# Substitutions in a minibinder against Vibrio soluble cytochrome b562

Target, soluble cytochrome b562 from Vibrio: MKKIIPIAALVMSAQVFASDFDLKATMKQMKMEFKQAAQAEEITDMQSALLNLSELIEQSKRGDYPPEKYDLYQEGFNKLSVAIDSVEAKLDAGDLNAAKAELKMVDDLRVEYHDKRNPSIWSKIFG

Starting binder: SGEWLAALGEELADEAEAGPEGELDDEDAEWFFLLLLAIFAKENGKEAAERVEDEFIRRFEERRQ

Predicted starting complex, target first:
Amino acid sequence: MKKIIPIAALVMSAQVFASDFDLKATMKQMKMEFKQAAQAEEITDMQSALLNLSELIEQSKRGDYPPEKYDLYQEGFNKLSVAIDSVEAKLDAGDLNAAKAELKMVDDLRVEYHDKRNPSIWSKIFG
Amino acid sequence: SGEWLAALGEELADEAEAGPEGELDDEDAEWFFLLLLAIFAKENGKEAAERVEDEFIRRFEERRQ
Repeated sequence: MKKIIPIAALVMSAQVFASDFDLKATMKQMKMEFKQAAQAEEITDMQSALLNLSELIEQSKRGDYPPEKYDLYQEGFNKLSVAIDSVEAKLDAGDLNAAKAELKMVDDLRVEYHDKRNPSIWSKIFG
Repeated sequence: SGEWLAALGEELADEAEAGPEGELDDEDAEWFFLLLLAIFAKENGKEAAERVEDEFIRRFEERRQ
């Protein structure tokens, strides 16, 4: 059997690779990793979740976004990275309680905004 | 400034609305937006965060008209 790969097939493969990034799936995974970090009871478990979260943030920075919004998205992802680095620094110092308190502060603010907007922001937008 | 938060919030809303079922539903998109809003509030204060949130909602309500 002769294995001749047509040039058209190679071109399609290249186009598929250029469009691989899936922001939806990546953000769903970020939510999971954040929740795992917030629930961790050991430094190494929290460090593992935050490492995964940092990698997902870096993947998101490499997304193919509209040029007019690119810098704004990078700014947002960088803010998220800085927040993660702050928690990681406390873990590097061996201070699990400070790391947990910092994650809890962010999560408590998130819950506060959710409860304040009942019905939710999304139901006002799509409603 | 809060332009990055509004831009990402808009992207999250568009992704939740446009997608086929499954990967990022409305609840997941809202959860992530509220996380970003909390990070903004930690840096800039709650009052600034509420102004950005209110402007975001207002811009979406205007798009529907």

All structures and binding outcomes here come from computation, not experiment.

## p.Ala29Thr, p.Trp31Tyr and p.Phe60Val

Combining p.Ala29Thr, p.Trp31Tyr and p.Phe60Val tightens the binder's predicted hold. In binder helix 2, Thr29 meets target Lys24, whereas alanine met Trp122. The smaller Tyr31 keeps tryptophan's target partners, Lys31, Phe34, Lys35 and Arg110, and Val60 in helix 3 still touches target Ile125. No substitution can be credited alone, and all three enter the baseline.

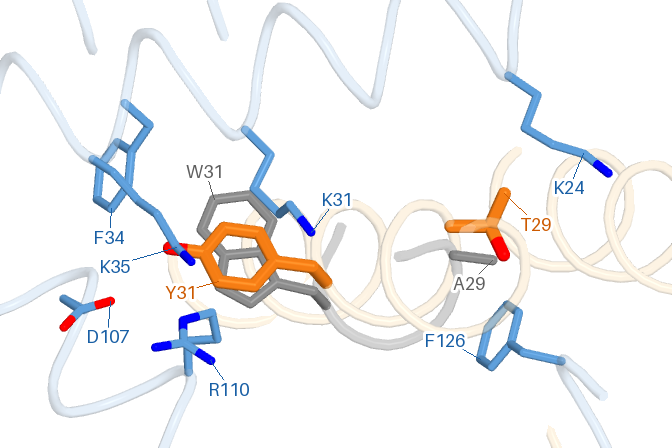
Substitutions p.Trp31Tyr and p.Ala29Thr, with old side chains gray, new ones orange and target residues, including Lys24, Phe34 and Arg110, blue. Dashes in these pictures mark polar contacts in a single prediction; some don't hold up in repeat predictions, and the text doesn't count them.

## p.Glu50Asp

The predicted interface with p.Glu50Asp is better than the baseline's. This helix 3 residue keeps its salt bridge to target Lys116 and adds side-chain and backbone hydrogen bonds to target Tyr113. Being one methylene shorter, aspartate may place its carboxylate where it serves both partners. The substitution is carried forward.

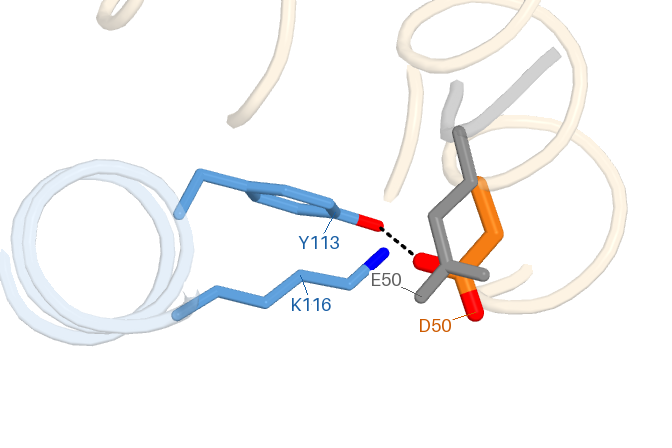
Substitution p.Glu50Asp with target Tyr113 and Lys116.

## p.Leu12Lys, p.Gly22Ala and p.Glu53Gln

Relative to the baseline, p.Leu12Lys, p.Gly22Ala and p.Glu53Gln sharply lower predicted affinity. Neutral Gln53 in helix 3 loses the salt bridges to target Lys116 and Arg117, while Lys12 in helix 1 leaves target Tyr73. Loop residue Ala22 only grazes the target. Lost charge pairing and lost hydrophobic contact could both contribute.

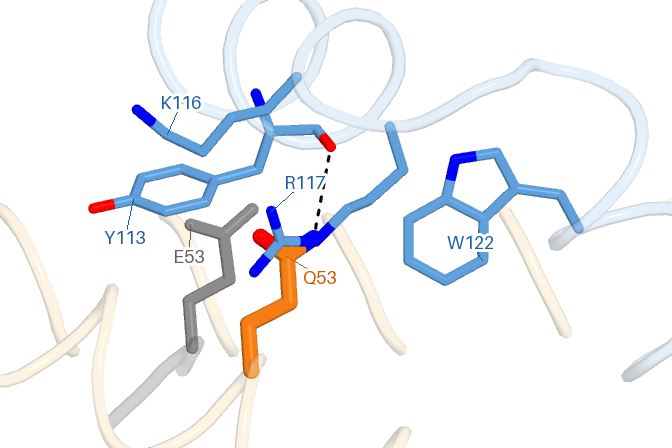
Substitution p.Glu53Gln with target Tyr113, Lys116, Arg117 and Trp122.

## p.Leu37Tyr, p.Lys42Leu and p.Arg64Val

Together, p.Leu37Tyr, p.Lys42Leu and p.Arg64Val are expected to weaken the complex. Binder Tyr37 stays against target Tyr113, and Leu42 trades a salt bridge with target Glu102 for nonpolar contacts. Binder Val64 cannot reproduce arginine's hydrogen bonds to the target backbone at Lys124 and Ile125, which may account for part of the cost.

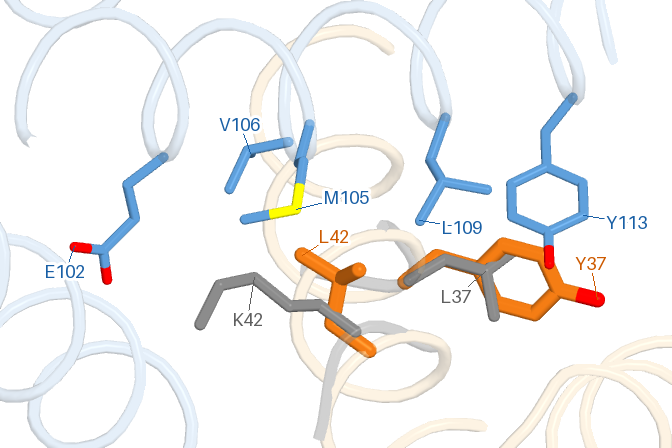
Substitutions p.Lys42Leu and p.Leu37Tyr with target Glu102, Leu109 and Tyr113.

## p.Tyr31Phe

Introducing p.Tyr31Phe loosens the predicted hold. The ring still lies against target Lys31, Phe34, Lys35 and Arg110. Tyrosine's hydroxyl may suit these largely charged surroundings, but the unchanged partners offer no direct explanation.

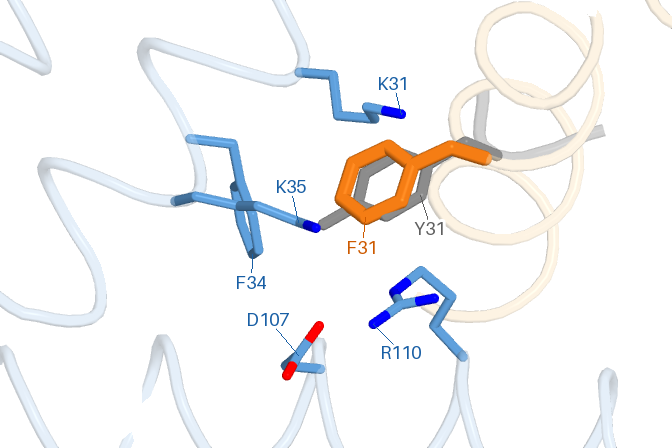
Substitution p.Tyr31Phe with target Lys31, Phe34, Lys35 and Arg110.

## p.Leu24Phe, p.Glu30Asp and p.Leu34Asp

The modelled interface with p.Leu24Phe, p.Glu30Asp and p.Leu34Asp is worse than the baseline's. In the binder's loop, Phe24 exchanges target Leu23 and Met27 for Lys24 and Lys28. Both new aspartates pair with target Arg117 but lose Trp122, so salt bridges may be a poor replacement for packing here. The binder also shifts position, further blurring the cause.

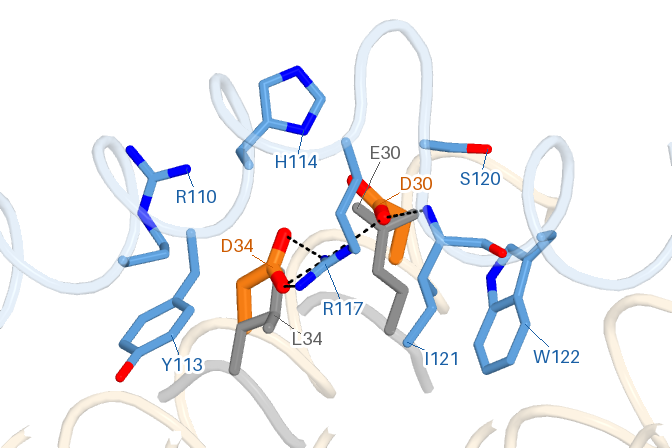
Substitutions p.Glu30Asp and p.Leu34Asp with target His114, Arg117 and Trp122.

## p.Glu30Ile, p.Tyr31Phe and p.Leu37His

Against the baseline, p.Glu30Ile, p.Tyr31Phe and p.Leu37His greatly reduce computed affinity. Binder Ile30 keeps target Trp122 and Phe126 but cannot hydrogen-bond to His114. Binder Phe31 and His37 retain their predecessors' partners. The drop exceeds that of p.Tyr31Phe alone, suggesting an added cost from one or both of the other substitutions.

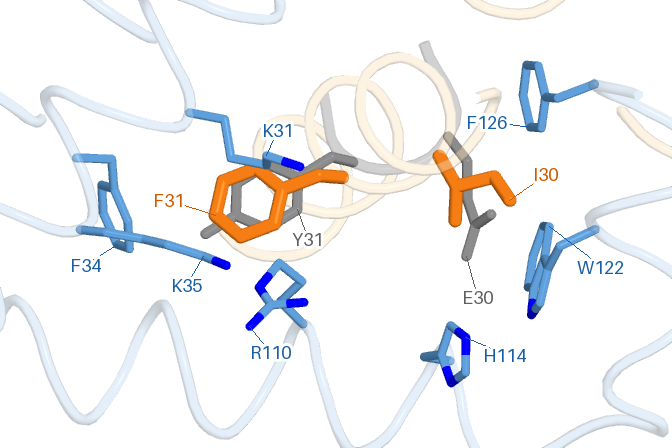
Substitutions p.Tyr31Phe and p.Glu30Ile with target Phe34, His114, Trp122 and Phe126.

## p.Trp4Asp, p.Glu30Tyr and p.Ile57Phe

The mutant carrying p.Trp4Asp, p.Glu30Tyr and p.Ile57Phe is expected to form a much weaker complex. In helix 1, Asp4 gives up target Gly76 and Lys79 and brings a like charge near target Glu75. Binder Tyr30 loses the hydrogen bond to target His114, and Phe57 loses target Ile121. Any of these could matter.

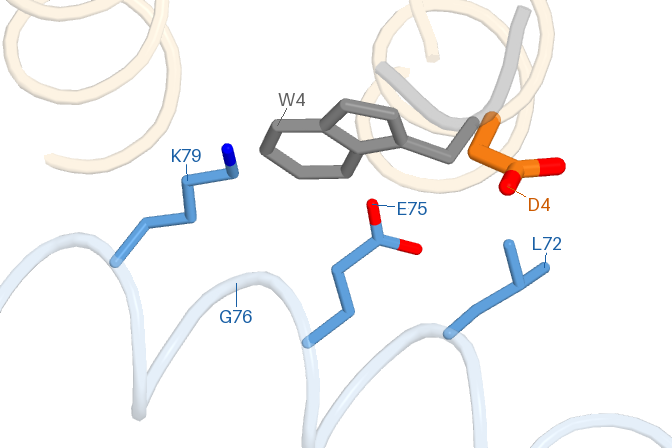
Substitution p.Trp4Asp with target Leu72, Glu75, Gly76 and Lys79.

## p.Glu17His

With p.Glu17His, the predicted hold is looser. Glutamate at this helix 1 site only brushes the target's C terminus, whereas histidine rests on target Phe126 and hydrogen-bonds to the backbone of Ile125 and Gly127. These gains do not explain the outcome, though elsewhere binder Glu15 loses its salt bridge to target Lys69.

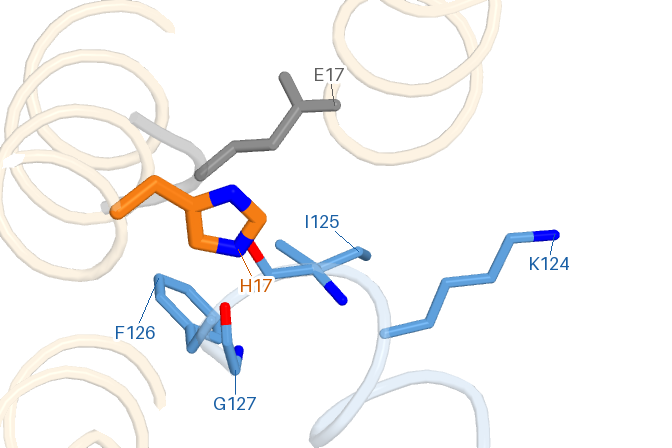
Substitution p.Glu17His with target Ile125, Phe126 and Gly127.

## p.Trp4Asn, p.Asp25Gln and p.Lys42Ile

The computed interface with p.Trp4Asn, p.Asp25Gln and p.Lys42Ile is about equal to the baseline's. Binder Asn4 hydrogen-bonds to target Glu75, and Gln25 moves from target Lys24 to Gly127. Binder Ile42 loses the bridge to target Glu102 but lies against Met105, Val106 and Leu109. Gains and losses may cancel, and the baseline stays unchanged.

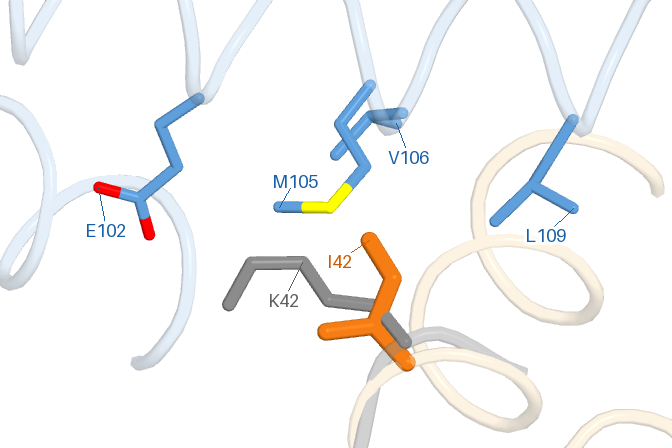
Substitution p.Lys42Ile with target Glu102, Met105, Val106 and Leu109.

## p.Ile57Trp

Compared with the baseline, p.Ile57Trp lowers predicted affinity steeply. Isoleucine in helix 3 touches both target Arg117 and Ile121, while tryptophan keeps only Arg117. Phenylalanine loses the same contact, suggesting that bulky rings fit this site poorly.

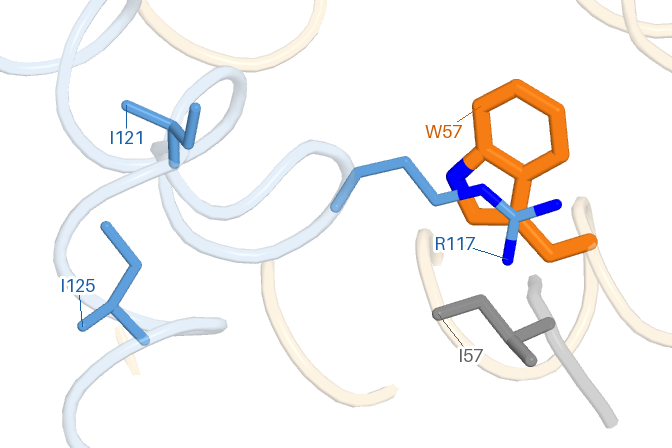
Substitution p.Ile57Trp with target Arg117, Ile121 and Ile125.

## p.Leu8Ile, p.Leu12His and p.Leu24Met

Jointly, p.Leu8Ile, p.Leu12His and p.Leu24Met are expected to weaken the complex greatly. Binder Ile8 keeps target Tyr73 but loses Leu72, His12 leaves target Tyr73 for Met27 and Phe126, and Met24 exchanges target Leu23 and Met27 for Lys24. Leucine's shape may suit these hydrophobic patches, though the three effects cannot be separated.

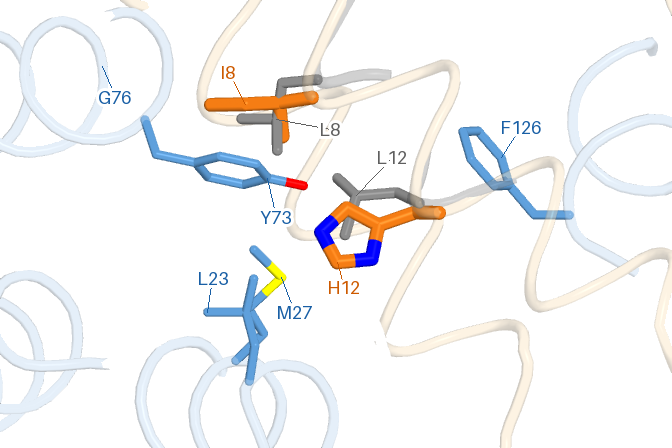
Substitutions p.Leu8Ile and p.Leu12His with target Met27, Tyr73 and Phe126, the old binder superimposed on the new pose.

## p.Lys46Asn

The effect of p.Lys46Asn is a looser predicted hold. Lysine extends from helix 3 along target Leu109, Glu112 and Tyr113, pairing its charge with Glu112. Asparagine offers only hydrogen bonds to Tyr113, so lysine's length and charge probably both help.

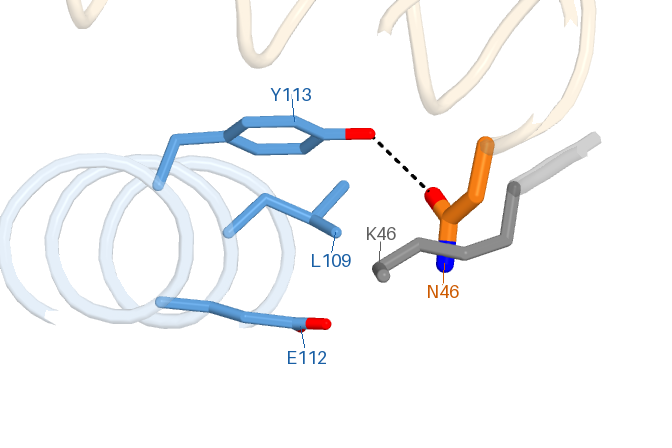
Substitution p.Lys46Asn with target Leu109, Glu112 and Tyr113.

## p.Lys42Asp, p.Phe56Met and p.Arg64Trp

The predicted interface with p.Lys42Asp, p.Phe56Met and p.Arg64Trp falls below the baseline's. Binder Asp42 cannot pair with target Glu102, and Met56 loses phenylalanine's packing against target Ile125 and Phe126. Binder Trp64 reaches Phe126 but forfeits the hydrogen bonds to the target backbone. Each loss may share the blame.

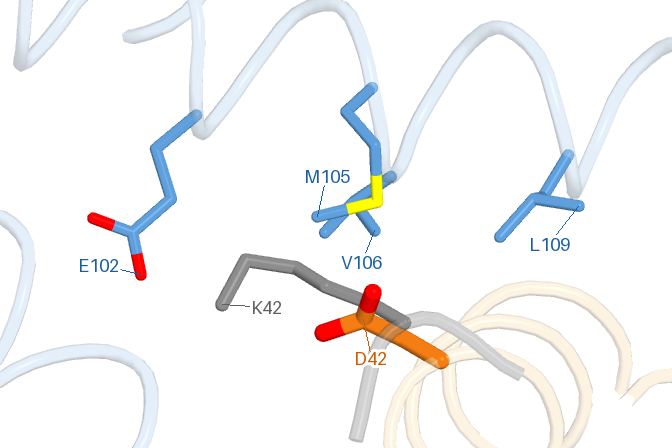
Substitution p.Lys42Asp with target Glu102 and Met105.

## p.Glu30Asn

Relative to the baseline, p.Glu30Asn reduces modelled affinity. Asparagine stays against target Trp122 and Phe126 but loses the hydrogen bond to His114. Aspartate, in the earlier mutant, keeps that bond and loses both aromatic contacts. Glutamate may have the reach and charge to maintain all of them.

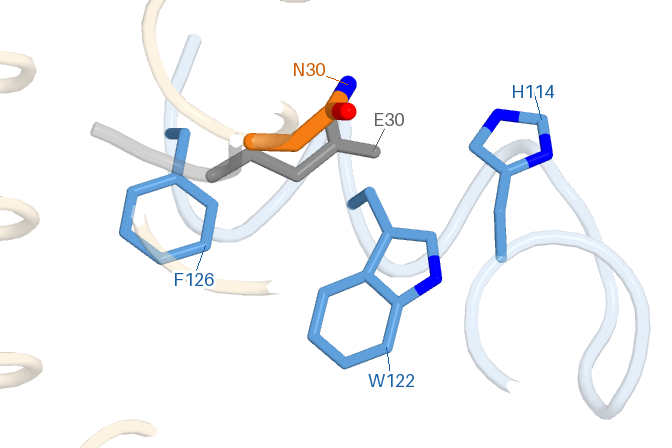
Substitution p.Glu30Asn with target His114, Trp122 and Phe126.

## p.Ile57Glu

Substitution p.Ile57Glu is expected to weaken the complex. Glutamate keeps target Ile121 and hydrogen-bonds to Trp122 and the Asn118 backbone, but no longer rests against Arg117. Those bonds may not repay the cost of drawing a carboxylate out of water into a largely nonpolar site.

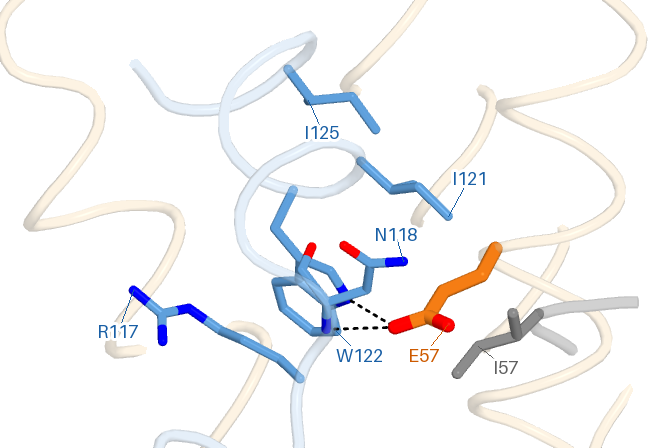
Substitution p.Ile57Glu with target Arg117, Asn118, Ile121 and Trp122.

## p.Asp26Pro

Introducing p.Asp26Pro tightens the predicted hold. Proline touches target Phe126 and Gly127, as aspartate does, and the backbone of binder Gly22 gains a hydrogen bond to target Lys24. Proline often suits the start of a helix, and here it may steady helix 2 and the preceding loop while offering Phe126 a nonpolar neighbor. It joins the baseline.

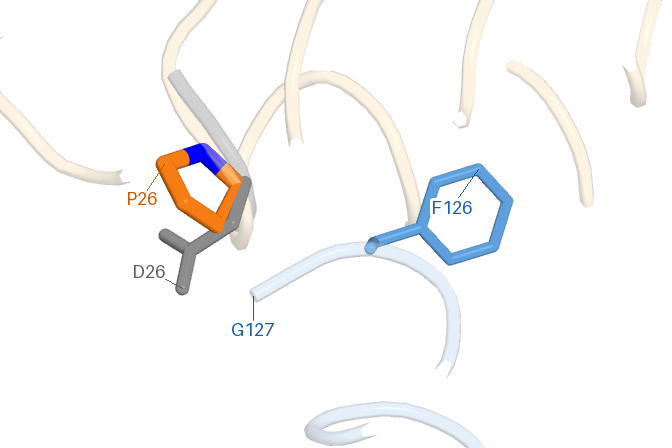
Substitution p.Asp26Pro with target Phe126 and Gly127.

## The best design and what the predictions favor

The best design carries p.Asp26Pro, p.Ala29Thr, p.Trp31Tyr, p.Glu50Asp and p.Phe60Val. Its interface is confidently modelled, and its predicted binding is far better than the starting binder's.

Final binder: SGEWLAALGEELADEAEAGPEGELDPEDTEYFFLLLLAIFAKENGKEAADRVEDEFIRRVEERRQ

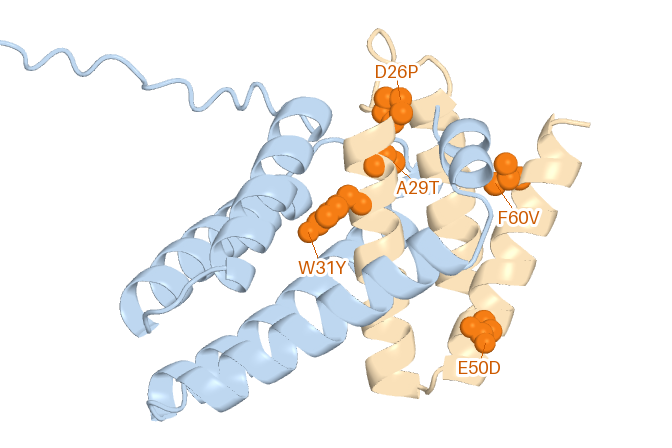
The whole final complex, with the target pale blue, the binder pale orange and side chains that differ from the start as orange spheres.

The predictions favor a largely hydrophobic face on binder helix 2. Its Phe32, Leu35, Ala38 and Ile39 cover target Met27, Phe34, Leu80 and Val106, although no mutant tests them. Nearby, the binder fares best with proline at 26, tyrosine rather than phenylalanine at 31, and glutamate at 30 to reach target His114, Trp122 and Phe126.

On helix 3, the predictions favor complementary charges: binder Lys46 for target Glu112, a short Asp50 for target Tyr113 and Lys116, and probably Glu53 for target Lys116 and Arg117. Binder position 57 prefers aliphatic isoleucine. Support for binder Leu8, Leu12, Leu24, Leu34, Phe56 and Arg64 comes only from combined substitutions, while positions 4 and 42 tolerate change in one combination.

The predictions disfavor a large ring or an acid at binder position 57, replacing Glu30, and removing the helix 3 salt bridges. They also caution against judging by new hydrogen bonds alone, since binder His17 and Glu57 each add some while lowering predicted affinity.